Q: The target is sporulation protein YqfC: MRMIKNLQNFLYDQEYYIDLFNNCLHVYYYLDLLSLSDTYIELKLKEFILKIEGENLVIRNMDKNEILIKGIIHNMRFVR

The starting minibinder is: DDFIFLTIFVSFKNDKLRVKFEIYKDDDEVIAEKEMEFDLSDEDFDEDEMNAIFSEMLEVYYKLQEEEENQ

The two are predicted to dock like this:
């Protein structure tokens, strides 16, 4: 049920979404991976760079539309 | 018991950024939500104010997740 609702929201006007669950951060419709370390990740999104600070950050999955990051997420900042 | 999710939906159209935060658990039970809109072309747009709201919602998420784990 939740996945269907998220898909409906995505189809109607959403540029991207971010889902945080169980020390996993899922970013959908990212444009590029700009920086990667075990404490810091930068993703290019539409109109913003998403700056992620954390601990033990690793990329678990990555394809053209999705990136799944595992680790402790301390902060997220959207910067133009 | 159950895991808590934080989902951030972002849409952008005509320089207007709309953001929706949902905190939910099992079977789409929404336990907190917040919606906001920012005009990125507005001279009064404050990026730090926007990011403070993201930080607030992340704090709320972790507090709720900790409460679920202690059950």
């Amino acid at each position: 049920m939740r996945m269907i609702k998220n898909l409906q929201n995505f189809l109607y006007d959403q540029e991207y979404y971010i889902d945080l669950f169980n020390n996993c951060l899922h970013v959908y419709y990212y444009l590029d991976l700009l920086s990667l370390s075990d404490t810091y990740i930068e993703l290019k999104l539409k109109e913003f760079i998403l700056k992620i600070e954390g601990e033990n950050l690793v990329i678990r999955n990555m394809d053209k539309n999705e990136i799944l990051i595992k680790g402790i997420i301390h902060n997220m900042r959207f910067v133009r | 018991d159950d895991f808590i999710f934080l989902t951030i939906f972002v849409s952008f159209k005509n320089d207007k950024l709309r953001v929706k935060f949902e905190i939910y658990k099992d079977d789409d039970e929404v336990i907190a939500e917040k919606e906001m809109e920012f005009d990125l072309s507005d001279e009064d747009f404050d990026e730090d104010e926007m990011n403070a709201i993201f930080s607030e919602m992340l704090e709320v998420y972790y507090k709720l997740q900790e409460e679920e784990e202690n059950q």

Every structure and outcome here comes from computational prediction, not from laboratory measurement.

The first trial makes the binder mutations I4V and F5M. I4, in a loop, grazes target L20 and F21, while F5, on strand 1, rests on F21. What happens?

A: Computed binding holds level, so the starting design remains the template, the best so far. V4 is just as peripheral, and M5 keeps target F21 while adding D19, which suggests a ring is optional there.

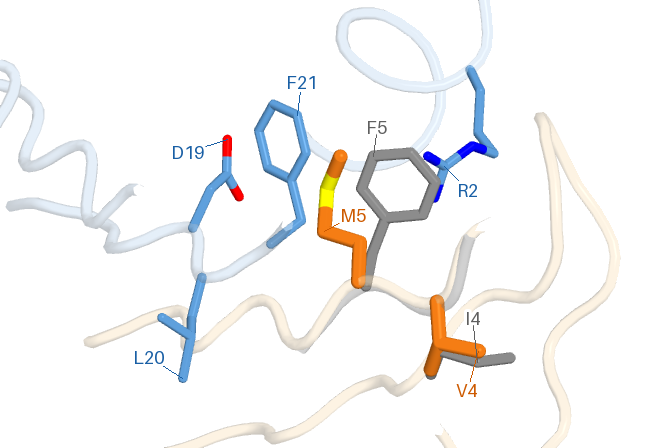
F5M and I4V near target D19, L20 and F21, with old side chains gray, new ones orange and target residues blue. Each close-up shows one of several predicted models, with close polar atoms joined by dashes; a bond that most other predictions lack is treated as absent in the text.

Q: What about V10A, F12Y and E47F? On strand 1, V10 meets target Y16, and F12 meets target E15 and E47. The binder's own E47, on the helix, touches target V79 and hydrogen-bonds to the R80 backbone.

A: There is no real change in computed binding. A10 keeps its backbone hydrogen bonds to target E15 and Y16. F47 spreads over target F48 and F78 through R80, but the tyrosine loses target E15, so gains and losses may cancel.

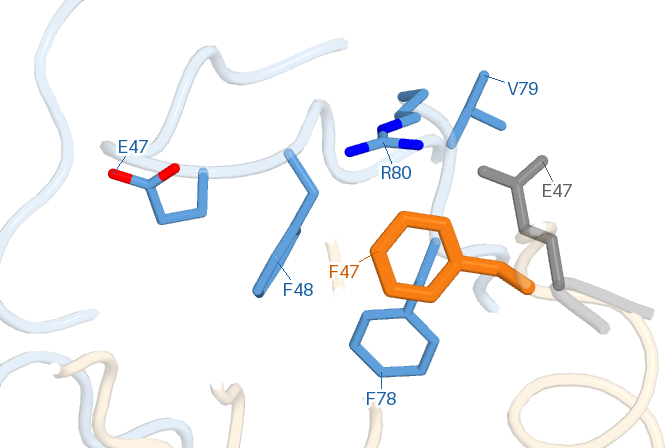
Binder E47F beside target F48, F78, V79 and R80.

Q: Next come R18W, Y24Q and Y62F. On strand 2, R18 has no steady partner and Y24 leans on target R2. Helix residue Y62 hydrogen-bonds to the backbone of target I73.

A: Computed binding stays about the same. Both tyrosine interactions disappear, while W18 reaches target Y12. Either they matter little or the new contacts compensate.

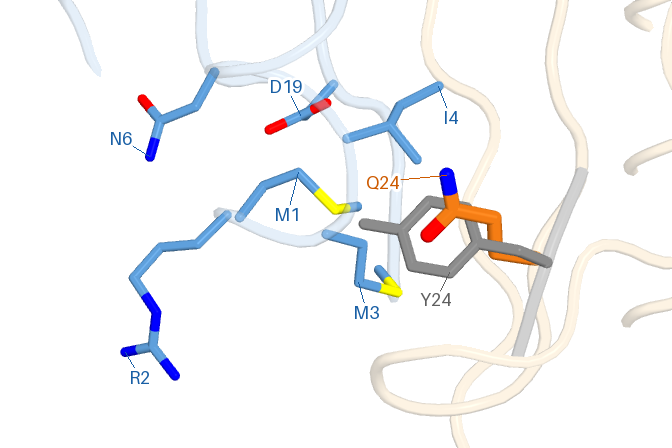
Y24Q near target R2 and its neighbors.

Q: And K13Y with F45Y? K13, on strand 1, only brushes target D13, and loop residue F45 only brushes target R80.

A: Computed binding goes up, and both mutations join the template. Y13 lies against target Y12, while Y45 lightly touches target F48 and R80. Binder F12 also gains target Y16, K46 and F48. Better aromatic packing is a plausible cause, though neither mutation can be credited alone.

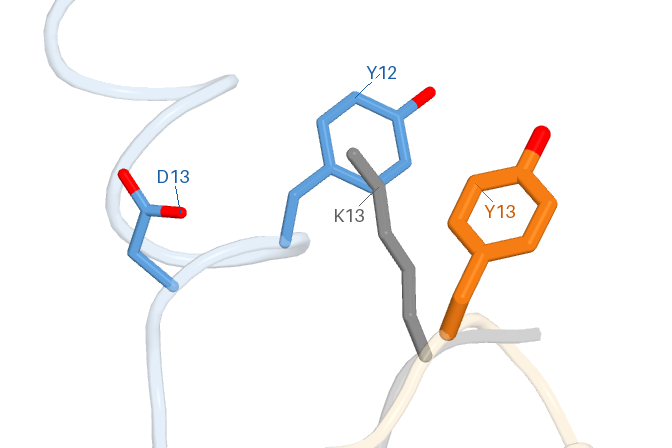
K13Y beside target Y12 and D13.

Q: How do F12W, N51W and L58Q fare? F12 sits among target Y16, K46, E47 and F48. On the helix, N51 contacts target R77 and hydrogen-bonds to the F78 backbone, and L58 touches target N75.

A: Computed binding goes down sharply. No reliable bound arrangement emerges, so the new contacts are unknown. Two bulky tryptophans may crowd the interface, or the polar glutamine may replace leucine poorly.

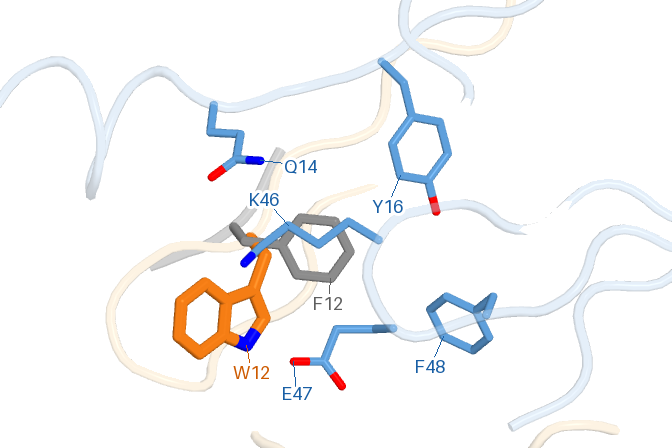
F12W, laid onto the template's pose, near target Y16, K46, E47 and F48.

Q: Suppose F12Y is paired with T7R. T7, on strand 1, hydrogen-bonds to target D19, and F12 has the partners just described.

A: That sends computed binding far down. R7 forms a salt bridge with target D19 and touches Y17, but the tyrosine keeps only target E47, and binder L40 loses its hydrogen bond to target R80. Disturbed packing in this template may be responsible, since F12Y was tolerated in an earlier combination.

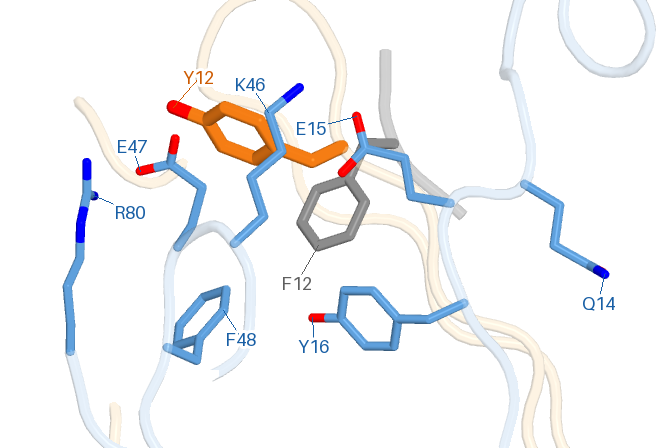
F12Y amid target Y16, K46, E47 and F48.

Q: What follows from F9V, L40F and E47Y? F9, on strand 1, lies against target Y17. Loop residue L40 contacts target E47, F48 and R80, and binder E47 holds target V79 and R80.

A: Computed binding goes down by a large margin. V9 retains target Y17 and Y47 covers target F48 and F78 through R80, but F40 keeps only target E47. Leucine may fit that corner better than a rigid ring, although the three effects cannot be separated.

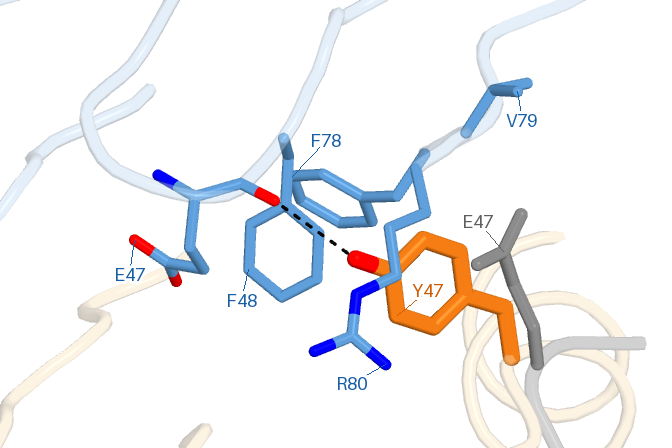
Binder E47Y beside target F48, F78, V79 and R80.

Q: Then F3M and L6F? Loop residue F3 touches target N22, and L6, on strand 1, meets target L20 through both backbone and side chain.

A: They leave computed binding essentially unchanged. M3 shifts to target F21, and F6 preserves both interactions with target L20. Backbone pairing needs no particular side chain here, which probably explains the tolerance.

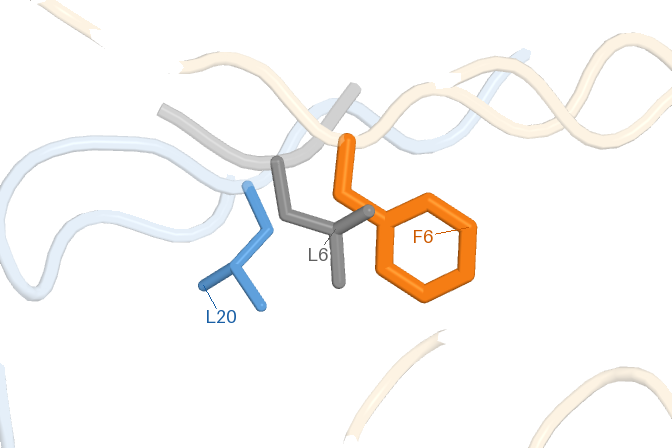
L6F next to target L20.

Q: Consider I4V, Y13E and E47K. I4 skims target L20 and F21, Y13 rests on target Y12, and binder E47 engages target V79 and R80.

A: Here computed binding goes down. V4 sits much as before, but neither E13 nor K47 finds a steady partner, and binder F12 loses target Y16 and K46. As I4V was tolerated earlier, the charge changes are the likelier cause.

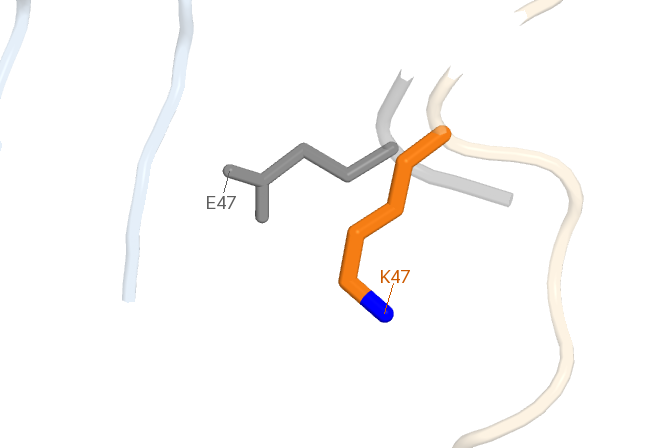
Binder E47K, with the old binder laid onto the new pose and no target residue near enough to draw.

Q: What of D48N, N51F and L58Q, all on the helix? D48 forms a salt bridge with target R77, N51 bonds to the backbone of target F78, and L58 meets target N75.

A: Computed binding goes down steeply, and the binder shifts position. N48 has no stable contact, F51 moves to target H74 and N75, and Q58 to target L20. A phenylalanine side chain cannot make asparagine's hydrogen bond, so the helix may have lost an anchor, with the other mutations possibly contributing.

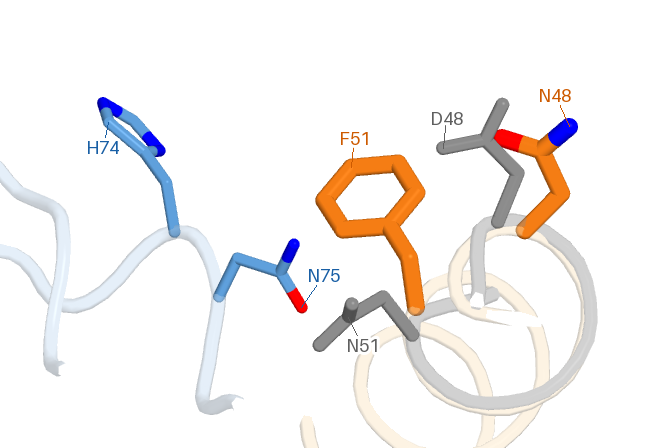
N51F and D48N with target H74 and N75, the old binder laid onto the new pose.

Q: Now F9Y, E47D and F54V. F9 touches target Y17, binder E47 touches target V79 and R80, and helix residue F54 lies on target F78.

A: With these, computed binding goes up, and all three enter the template. Y9 adds target Q14, and D47 keeps the hydrogen bond to the target R80 backbone. V54 contacts target M76 and F78, and binder M50 also reaches F78, though Y13 leaves target Y12. The smaller valine may let the helix settle better, but its share is not isolated.

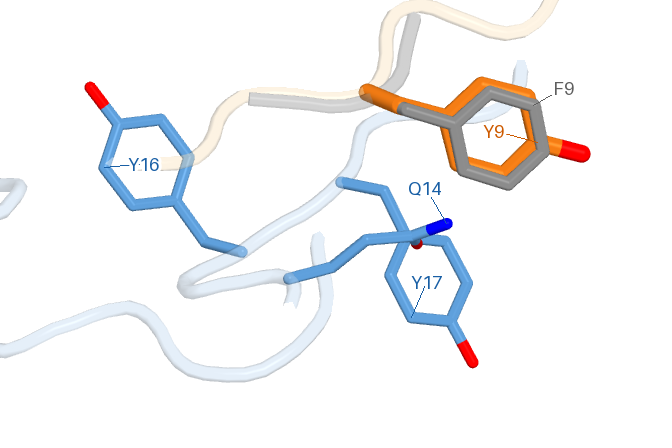
F9Y near target Q14, Y16 and Y17, the old binder laid onto the new pose.

Q: T7R and F12Y return on this template, with M50L. T7 bonds to target D19, F12 touches target E15, Y16, K46 and E47, and helix residue M50 covers target F48 and F78. The result?

A: Computed binding is about level. R7 makes a salt bridge to target D19, the tyrosine holds target K46 and E47, and L50 keeps methionine's partners. The earlier cost of T7R with F12Y thus seems to depend on the surrounding residues.

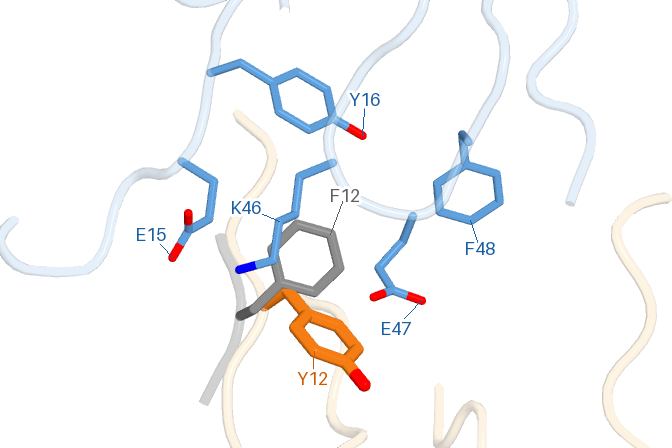
F12Y among target E15, Y16, K46, E47 and F48.

Q: How about T7V, K16Q and E35I? T7 has its bond to target D19, while K16 on strand 2 and E35 on strand 3 have no regular target contact.

A: No clear shift appears in computed binding. V7 gives up the hydrogen bond, Q16 reaches target Y12, and I35 stays uninvolved. The bond looks dispensable, though a new backbone bond from binder F12 to target D13 may offset it.

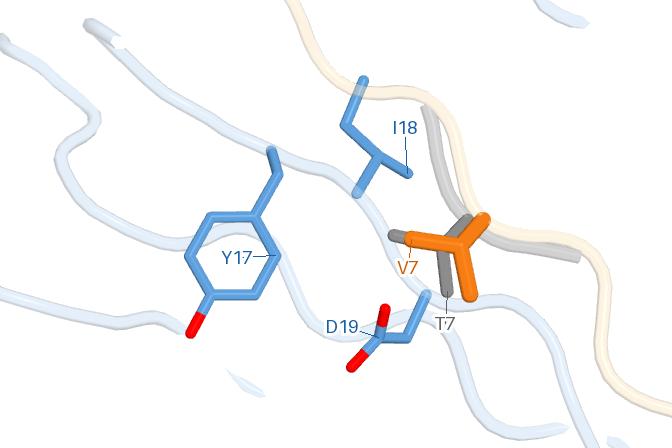
T7V across from target Y17, I18 and D19.

Q: And Y9P, Y13K and D47E? Y9 lies on target Q14 and Y17, Y13 currently lacks a steady partner, and D47 bonds to target R80.

A: This combination takes computed binding down. P9 and K13 hardly reach the target, and the glutamate touches target V79 without the R80 bond. The latter two mutations restore starting residues, while proline lacks a backbone NH and may distort the pairing strand.

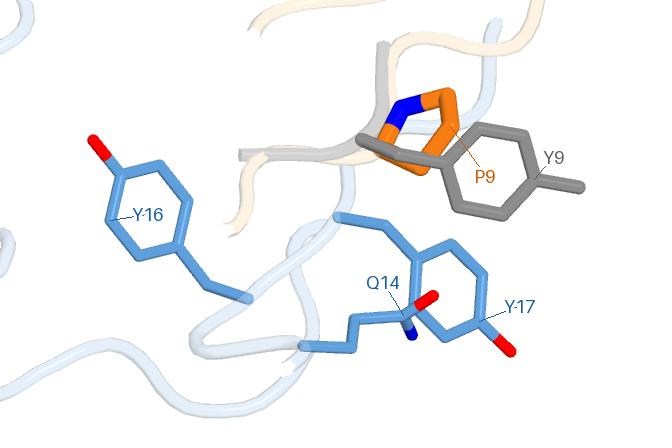
Y9P beside target Q14, Y16 and Y17.

Q: What do N51S and Y61I do on the helix? N51 contacts target R77 and bonds to F78. Y61 rests on target L20 and bonds to the N22 backbone.

A: Computed binding goes down. S51 hydrogen-bonds to target R77 instead of F78, and I61 scarcely reaches target L20. Both replacements are shorter, and losing the bonds to the target's backbone is a likely explanation.

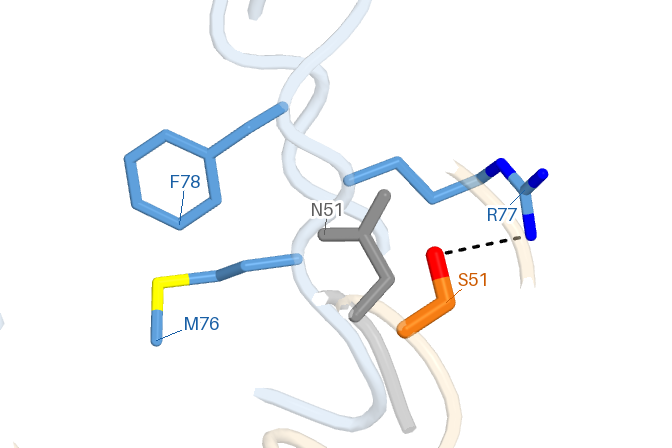
N51S near target M76, R77 and F78.

Q: Take T7R with Y9A, where T7 bonds to target D19 and Y9 covers target Q14 and Y17.

A: Computed binding holds steady. R7 pairs with target D19 and touches Y17, while A9 makes only glancing contact. Unless arginine compensates, the ring is not essential, which suggests that proline's earlier trouble involved the backbone.

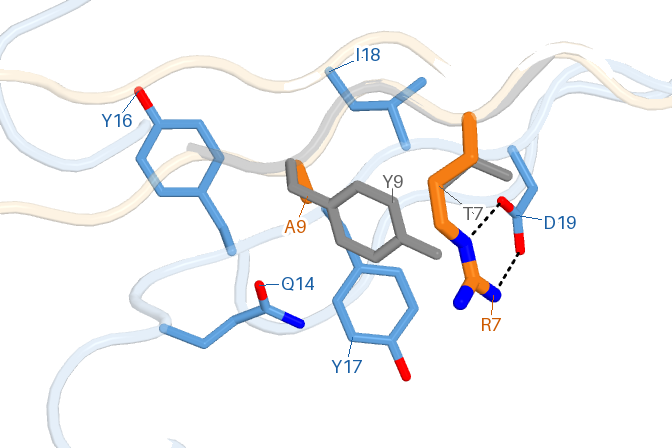
Y9A and T7R along target Q14, Y16, Y17 and D19.

Q: And T7R with D42S? T7 again starts bonded to target D19, and loop residue D42 has no lasting target contact.

A: Computed binding is much the same, so the template stands. S42 remains unengaged, and R7 again forms its salt bridge with target D19. The contacts do not explain why that brings no gain.

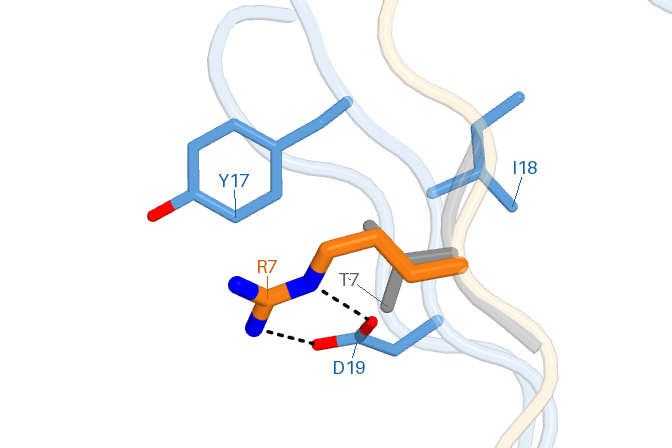
T7R facing target Y17, I18 and D19.

Q: Which design is best overall?

A: It carries F9Y, K13Y, F45Y, E47D and F54V. Its computed binding is up from the start, and its interface is confidently predicted.

Its sequence is: DDFIFLTIYVSFYNDKLRVKFEIYKDDDEVIAEKEMEFDLSDEDYDDDEMNAIVSEMLEVYYKLQEEEENQ

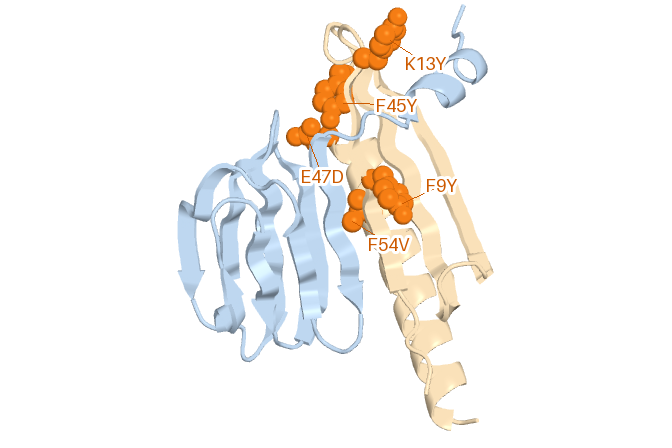
The final complex, with the target pale blue, the binder pale orange and the mutated side chains as orange spheres.

Q: What does this target want from a binder?

A: The predictions favor a strand whose L6, I8 and V10 pair backbones with target L20, I18, Y16 and E15. Side chains along it can vary, but phenylalanine is the safest choice at binder position 12, against target Y16, K46 and E47. Tyrosines at binder positions 13 and 45 are favored as a pair.

They also favor moderately sized hydrophobic residues: binder L40 by target E47 and R80, and M50, V54 and L58 over target F48, M76 and F78. Around these, binder D47, N51 and Y61 offer hydrogen bonds to the target's backbone.

Judging from combined mutations, the things to avoid are proline in the pairing strand, replacing binder N51, extra bulk at positions 12 or 40, glutamine at 58, and glutamate at 13 together with lysine at 47.